# A minibinder against 6542_t:CDS:1

The binder covers a face of the eukaryotic protein 6542_t:CDS:1 built from β-strands, together with neighbouring loops and a short helical stretch toward the end of the chain. The target sequence may represent a single domain of the protein.

Target: MSLYFRVKNRRTTIFVTSNPQDEIYSIHKVLSSIISKDPKHIRLYNGDNLLDAGQTVESAGLTDEMVLGMTTFDEETDKWEELQIDKPEPADYEVSSYDEDNYGKGKAKA

Starting minibinder, 71 residues: QKLYDYDKVISLLKKDGIDNPVLTDKDNKIVAASNKKYIGKIFKYKKDSYYFPDIAYINGIKSKIYPLDKQ

Co-folded model of the target and the binder:
Amino acid sequence: MSLYFRVKNRRTTIFVTSNPQDEIYSIHKVLSSIISKDPKHIRLYNGDNLLDAGQTVESAGLTDEMVLGMTTFDEETDKWEELQIDKPEPADYEVSSYDEDNYGKGKAKA
Amino acid sequence: QKLYDYDKVISLLKKDGIDNPVLTDKDNKIVAASNKKYIGKIFKYKKDSYYFPDIAYINGIKSKIYPLDKQ
């Protein structure tokens, strides 16, 4: 059964799946194609713990629906990005603005 | 590449603290939502300001994430 991971960097969430027997580096490769970075220039974290790319998903203790942090290597500064996951800012909007028939009408019935 | 289960994606975004998340494509067409009746409709942001939605990549495809309820 595939495991779901949310790979997070700042305001971005990248959904990936893996099998327990997959190497963590296989996740680097998937991310590489998505963000256009060398897979060696990607680091993954479980909390503050840097994941060893040579381990399997299972042996690294990763479980379904986990959040993984991601950083990339900045070639211009020759430094790794610091791990940062931003919380979404609240938006001031209404569901009724584009389909009001369910909630935009004043229903009298209980 | 396997198509992702959007119901699973929505469920996981809720765990991140986004109430009733809505995912749109680049044209603001809703591609995923808790209430499936919204899928295929055009998302209209109430305030036409500099709101910066979170970004999701699903099967390598970029989507914009909006919370649907008031915060």
């Amino acid at each position: 059964m595939s495991l779901y991971f949310r790979v997070k960097n700042r305001r971005t969430t990248i959904f990936v799946t893996s099998n327990p027997q997959d190497e963590i580096y296989s996740i680097h490769k998937v991310l590489s194609s998505i963000i256009s970075k060398d897979p060696k220039h990607i680091r993954l974290y479980n909390g503050d713990n840097l994941l060893d790319a040579g381990q399997t998903v299972e042996s690294a203790g990763l479980t379904d629906e986990m959040v993984l942090g991601m950083t990339t290597f900045d070639e211009e500064t020759d430094k790794w990005e610091e791990l940062q996951i931003d919380k979404p800012e609240p938006a001031d909007y209404e569901v009724s603005s584009y389909d009001e028939d369910n909630y935009g009408k004043g229903k009298a019935k209980a | 590449q396997k198509l992702y289960d959007y119901d699973k994606v929505i469920s996981l975004l809720k765990k991140d603290g986004i109430d009733n998340p809505v995912l749109t494509d680049k044209d603001n067409k809703i591609v995923a939502a808790s209430n499936k009746k919204y899928i295929g409709k055009i998302f209209k942001y109430k305030k036409d300001s500099y709101y910066f939605p979170d970004i999701a990549y699903i099967n390598g495809i970029k989507s914009k994430i909006y919370p649907l309820d008031k915060q």

Structures and outcomes here are computed rather than measured, with each change in binding taken from a model's assessment of the predicted interface. Each step makes one mutation in the running best, and a mutation is carried forward only if predicted binding improves.

## The paired strand

The first step is Ile55Lys: predicted binding deteriorates sharply versus the running best. Binder Ile55 sits in the third strand, forming backbone hydrogen bonds with target Arg11 and Thr13 and resting against Thr12. Lysine keeps all of these, so the contacts do not explain the drop. A flexible, positive side chain near target Arg11 may simply suit this strand poorly.

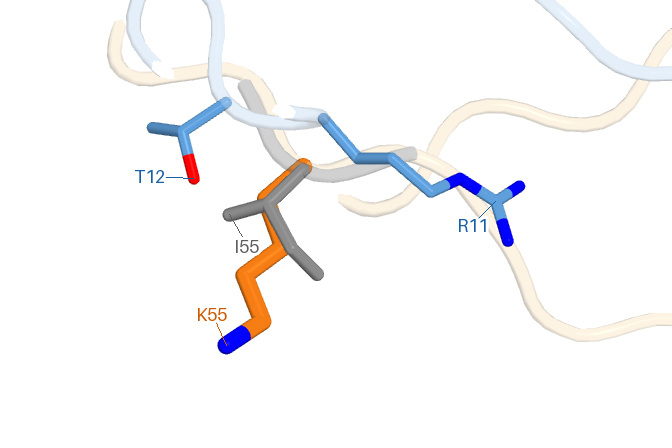
Ile55Lys beside target Arg11 and Thr12, with the old side chain gray, the new one orange and target residues blue. The close-ups each come from a single predicted structure, whose polar contacts are dashed; the text goes by what most predictions agree on, which may be fewer bonds.

Per the model, Tyr57Val probably impairs recognition of the target. Further along the same strand, the tyrosine lies against target Thr12, Ile14 and Ile34, while its backbone pairs with Thr13 and Phe15. Valine loses the Thr12 contact and the Thr13 hydrogen bond, suggesting that the large ring both covers the surface and steadies the pairing.

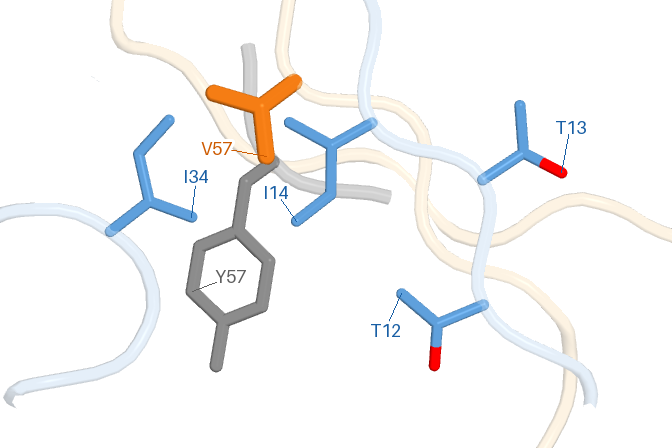
Tyr57Val with target Thr12, Thr13, Ile14 and Ile34.

## The fourth strand, first helix and an outlying loop

As a variant of the running best, Tyr66Leu is predicted to be a weaker binder. This fourth-strand tyrosine has no consistent contact with the target, whereas leucine reaches target Tyr93. The added contact cannot account for the decline; the ring may help support the binder's own fold.

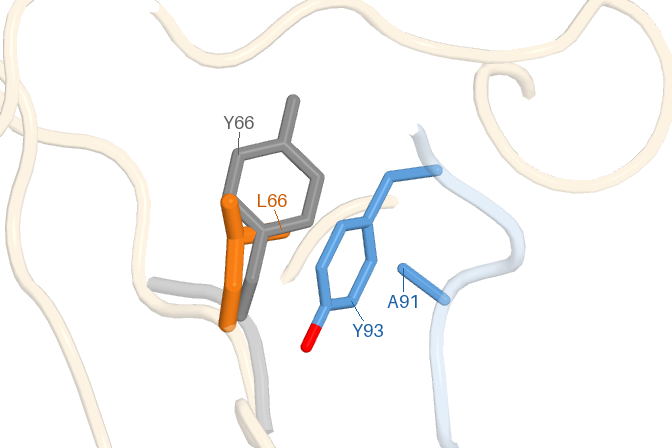
Tyr66Leu near target Ala91 and Tyr93, with the old binder superimposed on the new pose.

In this binder, Leu12Phe does not appreciably alter predicted binding. From the first helix, either side chain touches target Tyr4, Arg6, Phe15 and Glu65. The backbone hydrogen bond to Arg6 disappears, as does binder Lys8's salt bridge with target Asp64, while binder Ala56 gains contact with Phe15. The site seems to accept a larger hydrophobic group without rewarding it, and leucine stays.

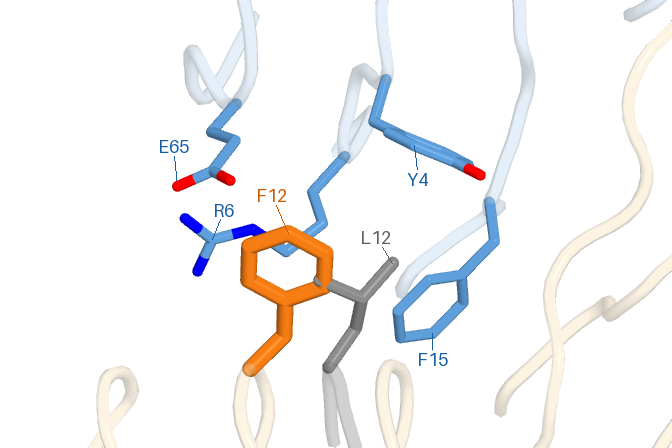
Leu12Phe among target Tyr4, Arg6, Phe15 and Glu65.

With Lys37Gly, modelled binding holds steady versus the running best. Neither residue at this binder loop position makes lasting contact with the target, which probably explains why removing a long, charged side chain matters so little.

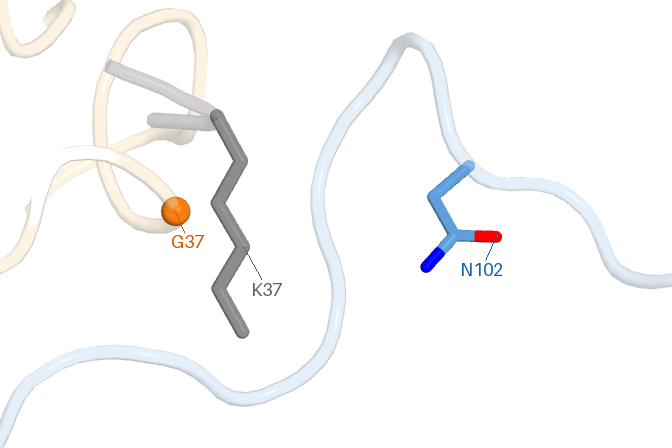
Lys37Gly with target Asn102.

## The strand beside target Thr12

Per the model, Ile55Leu probably impairs recognition of the target. The backbone hydrogen bonds to target Arg11 and Thr13 survive, but the Thr12 contact is lost and the binder shifts. Leucine matches isoleucine in size but branches farther from the backbone, so shape appears to matter beyond hydrophobicity.

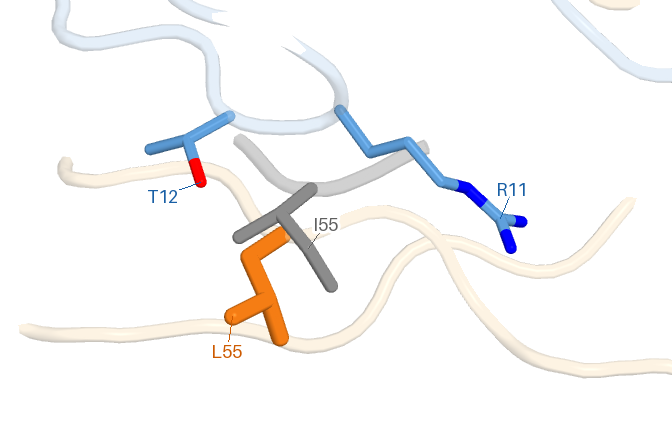
Ile55Leu beside target Arg11 and Thr12.

As a variant of the running best, Ile55Val is expected to bind more weakly. Valine retains the β-branching that strands favor and the same backbone bonds, yet it is a carbon shorter and also loses target Thr12. Taken with lysine and leucine, this suggests that the position needs isoleucine's combination of branching, reach and nonpolar character.

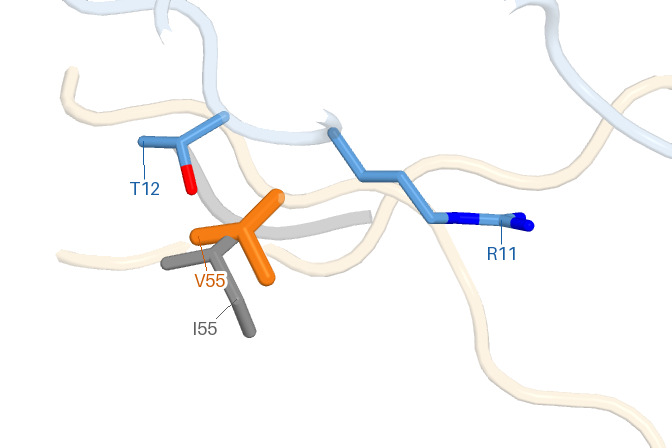
Ile55Val beside target Arg11 and Thr12.

## Loops facing the target's tail

In this binder, Phe43Met leaves predicted binding about the same. The loop phenylalanine only grazes target Tyr98, while methionine settles against Tyr93 and Val95. Binder Ile42 and Lys44 also gain backbone hydrogen bonds with target Ser96 and Glu94, respectively. These additions bring no clear benefit, so the mutation is not kept.

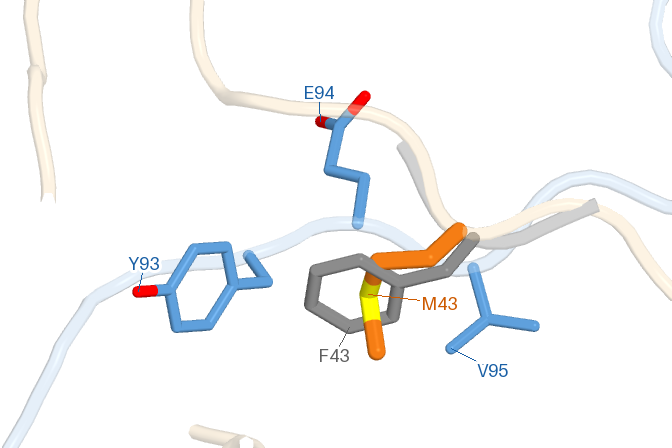
Phe43Met near target Tyr93, Glu94 and Val95, with the old binder superimposed on the new pose.

With Leu68Lys, computed binding deteriorates versus the running best. Both loop side chains touch target Val95, and other binder residues even gain contacts with target Tyr93 and Ser96. A plausible cost is placing a charged group against valine, where leucine offers a nonpolar match.

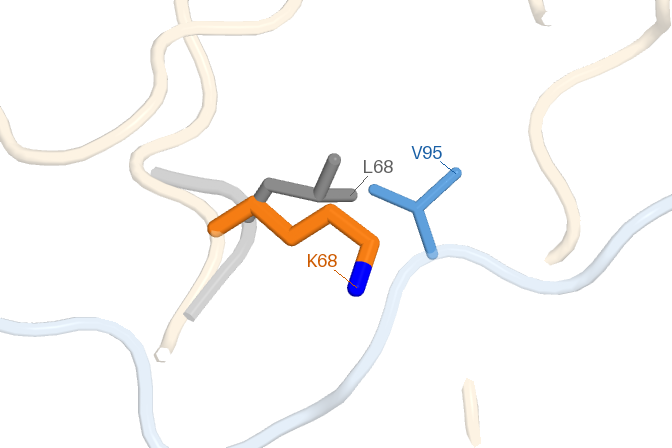
Leu68Lys beside target Val95, with the old binder superimposed on the new pose.

## The first helix and the loop before it

Per the model, Asp16Trp probably impairs recognition of the target severely. The binder's helical aspartate forms salt bridges with target Arg6 and Lys8. With tryptophan, the model cannot place the binder reliably, so its new contacts are unknown. Losing the negative charge, adding a bulky ring, or both could be responsible.

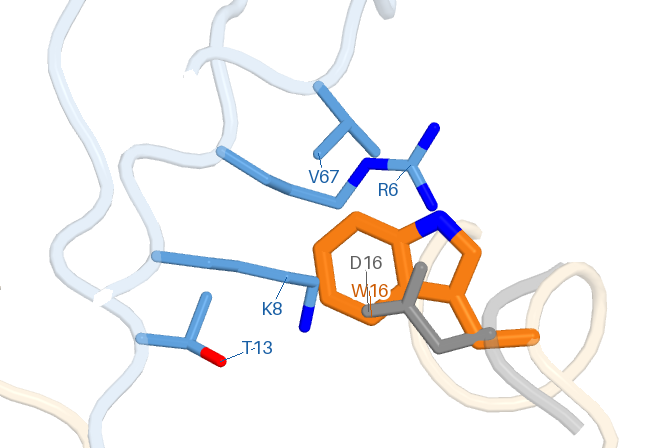
Asp16Trp near target Arg6, Lys8, Thr13 and Val67, with the variant superimposed on the earlier design's pose.

As a variant of the running best, Tyr4Phe is predicted to be a stronger binder, and it is carried forward. The binder's loop tyrosine rests against target Tyr4, Phe15 and Thr17; phenylalanine keeps these and adds Val16. The binder shifts, its Gln1 meeting target Val16 and hydrogen bonding to the Thr17 backbone, although binder Lys8 loses its salt bridge with target Asp64. Removing the hydroxyl probably lets the ring sit more snugly on this largely nonpolar patch.

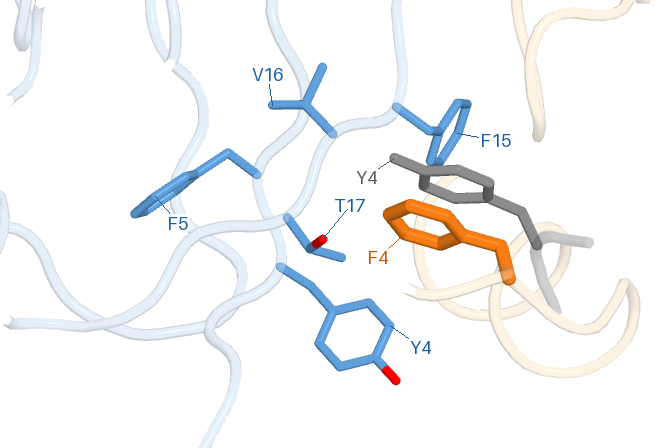
The binder's Tyr4Phe with target Tyr4, Phe5, Phe15, Val16 and Thr17.

## The third strand and its approach

In this binder, Ile58Val has little effect on predicted binding. Both strand residues touch target Phe15, and the variant adds hydrogen bonds from the backbone of binder Pro67 and Leu68 to target Tyr93. Unlike position 55, this site appears to tolerate the shorter branch, though isoleucine is retained.

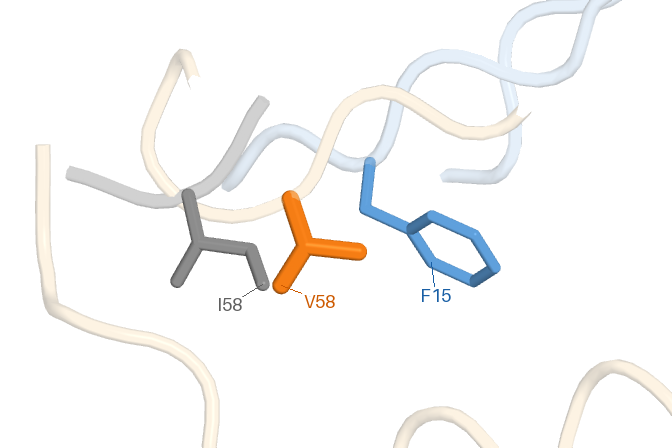
Ile58Val beside target Phe15.

With Tyr51Arg, predicted binding improves over the running best, and the mutation is kept alongside Tyr4Phe. The loop tyrosine touches target Tyr93 in the preceding design, whereas arginine has no persistent partner. The binder shifts and its Pro67 regains a contact with target Ala91. The contacts offer no clear explanation, though longer-range attraction to the target's acidic tail is one possibility.

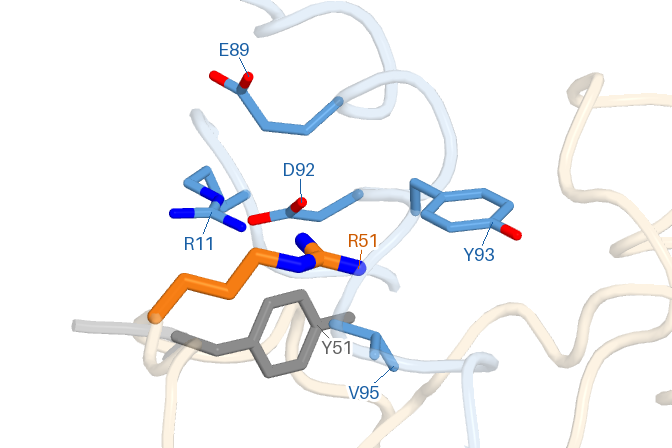
Tyr51Arg with target Arg11, Glu89, Asp92, Tyr93 and Val95.

Per the model, Pro53Ala probably impairs recognition of the target. Either residue only brushes target Arg11, but the binder shifts and its Pro67 again leaves target Ala91. Proline's rigidity may hold the loop in shape for binder Phe52 and Asp54, which engage target Arg11 through a backbone hydrogen bond and a salt bridge, respectively.

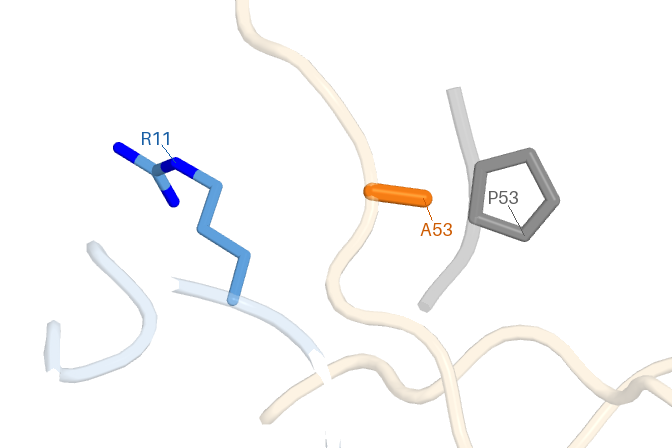
Pro53Ala near target Arg11.

## The rim and positions behind it

As a variant of the running best, Asp69Tyr is predicted to be about equally effective. Near the binder's end, aspartate touches target Ser96, while tyrosine lies against Tyr93 and Val95 instead. Trading a polar contact for more hydrophobic ones seems to earn nothing here, so aspartate remains.

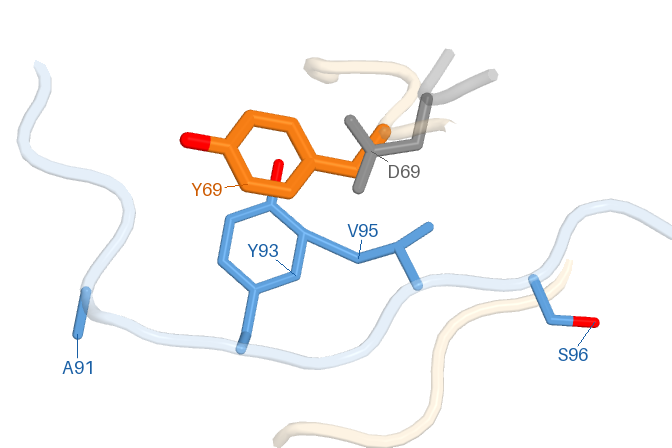
Asp69Tyr with target Ala91, Tyr93, Val95 and Ser96.

In this binder, Ala32Gly does not noticeably alter computed binding. The position lies in the second strand, and neither residue engages the target. Glycine often destabilizes strands, but any such cost is not apparent in the predicted interface.

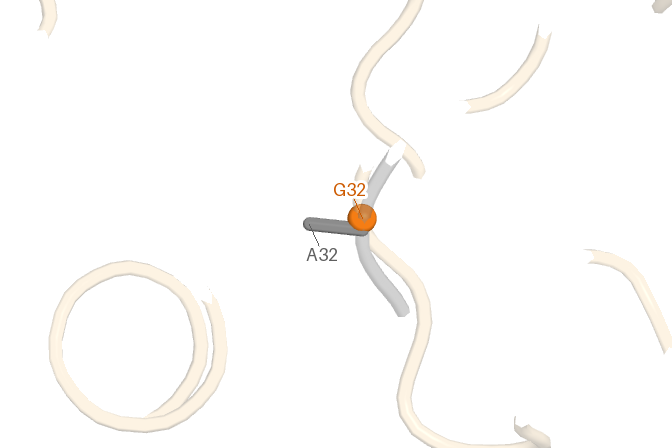
Ala32Gly, with no target residue close enough to be drawn.

With Asp5Thr, modelled binding holds steady versus the running best. Neither loop residue has a regular target partner. The binder shifts, gaining contacts with target Tyr93, Val95 and Ser96 and losing one with Ala91, so the tail again seems able to change partners with little consequence.

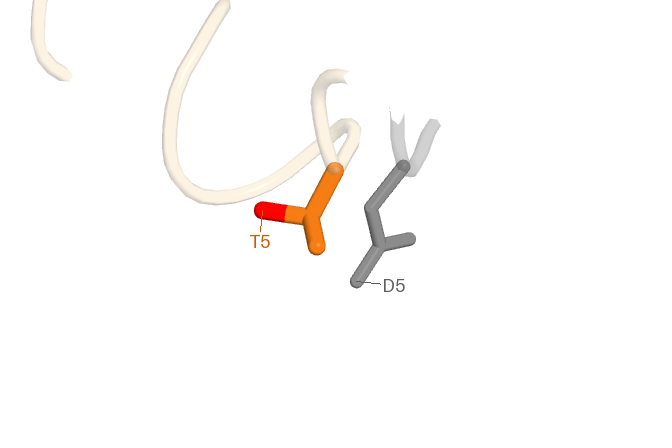
Asp5Thr, with no target residue near enough to show.

Per the model, Ser11Glu probably leaves recognition of the target intact. The serine in the binder's first helix makes no stable target contact, and glutamate brings a negative charge close to target Glu65. Any repulsion may be softened by solvent or by binder Lys8 and Lys15, both of which pair with Glu65. Serine is retained.

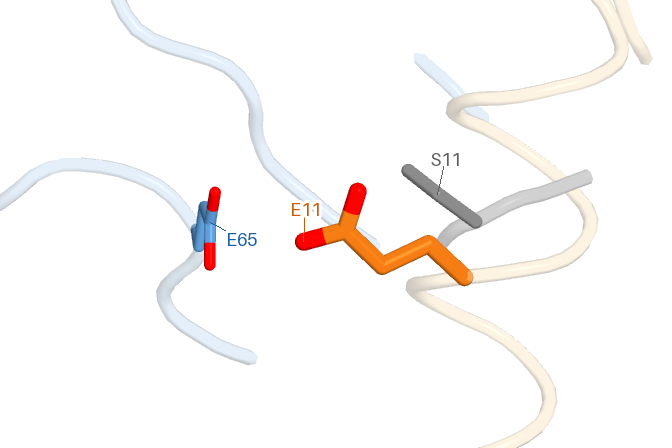
Ser11Glu near target Glu65.

## The resulting interface

The best design overall is Tyr4Phe/Tyr51Arg, which is predicted to bind far better than the starting design and has a confidently modelled interface.

Final sequence: QKLFDYDKVISLLKKDGIDNPVLTDKDNKIVAASNKKYIGKIFKYKKDSYRFPDIAYINGIKSKIYPLDKQ

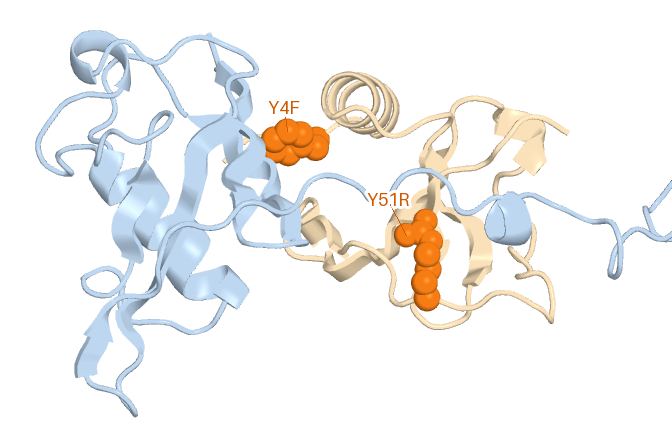
The final complex, with the target pale blue, the binder pale orange and the side chains that differ from the start as orange spheres.

The predictions favor a binder that pairs a strand with the target from Arg11 to Phe15. That strand does best with isoleucine at position 55, where lysine, leucine and valine all fall short, and with the large tyrosine ring at 57. Target Phe15 anchors a hydrophobic cluster of binder Phe4, Val9, Leu12, Leu13 and Ile58. Phenylalanine is preferred to tyrosine at 4, while 12 and 58 tolerate modest changes in size.

Complementary charges surround this core: binder Asp16 meets target Arg6 and Lys8, binder Asp54 meets target Arg11, and binder Lys8 and Lys15 meet target Glu65. The model also prefers arginine to tyrosine at 51 and favors keeping Pro53 and Tyr66, despite their limited direct contact.

The changes to avoid are a bulky, uncharged replacement for Asp16 and lysine in place of the hydrophobic residues at 55 or 68. Extra contacts with the target's tail, from Tyr93 to Ser96, do not by themselves predict stronger binding.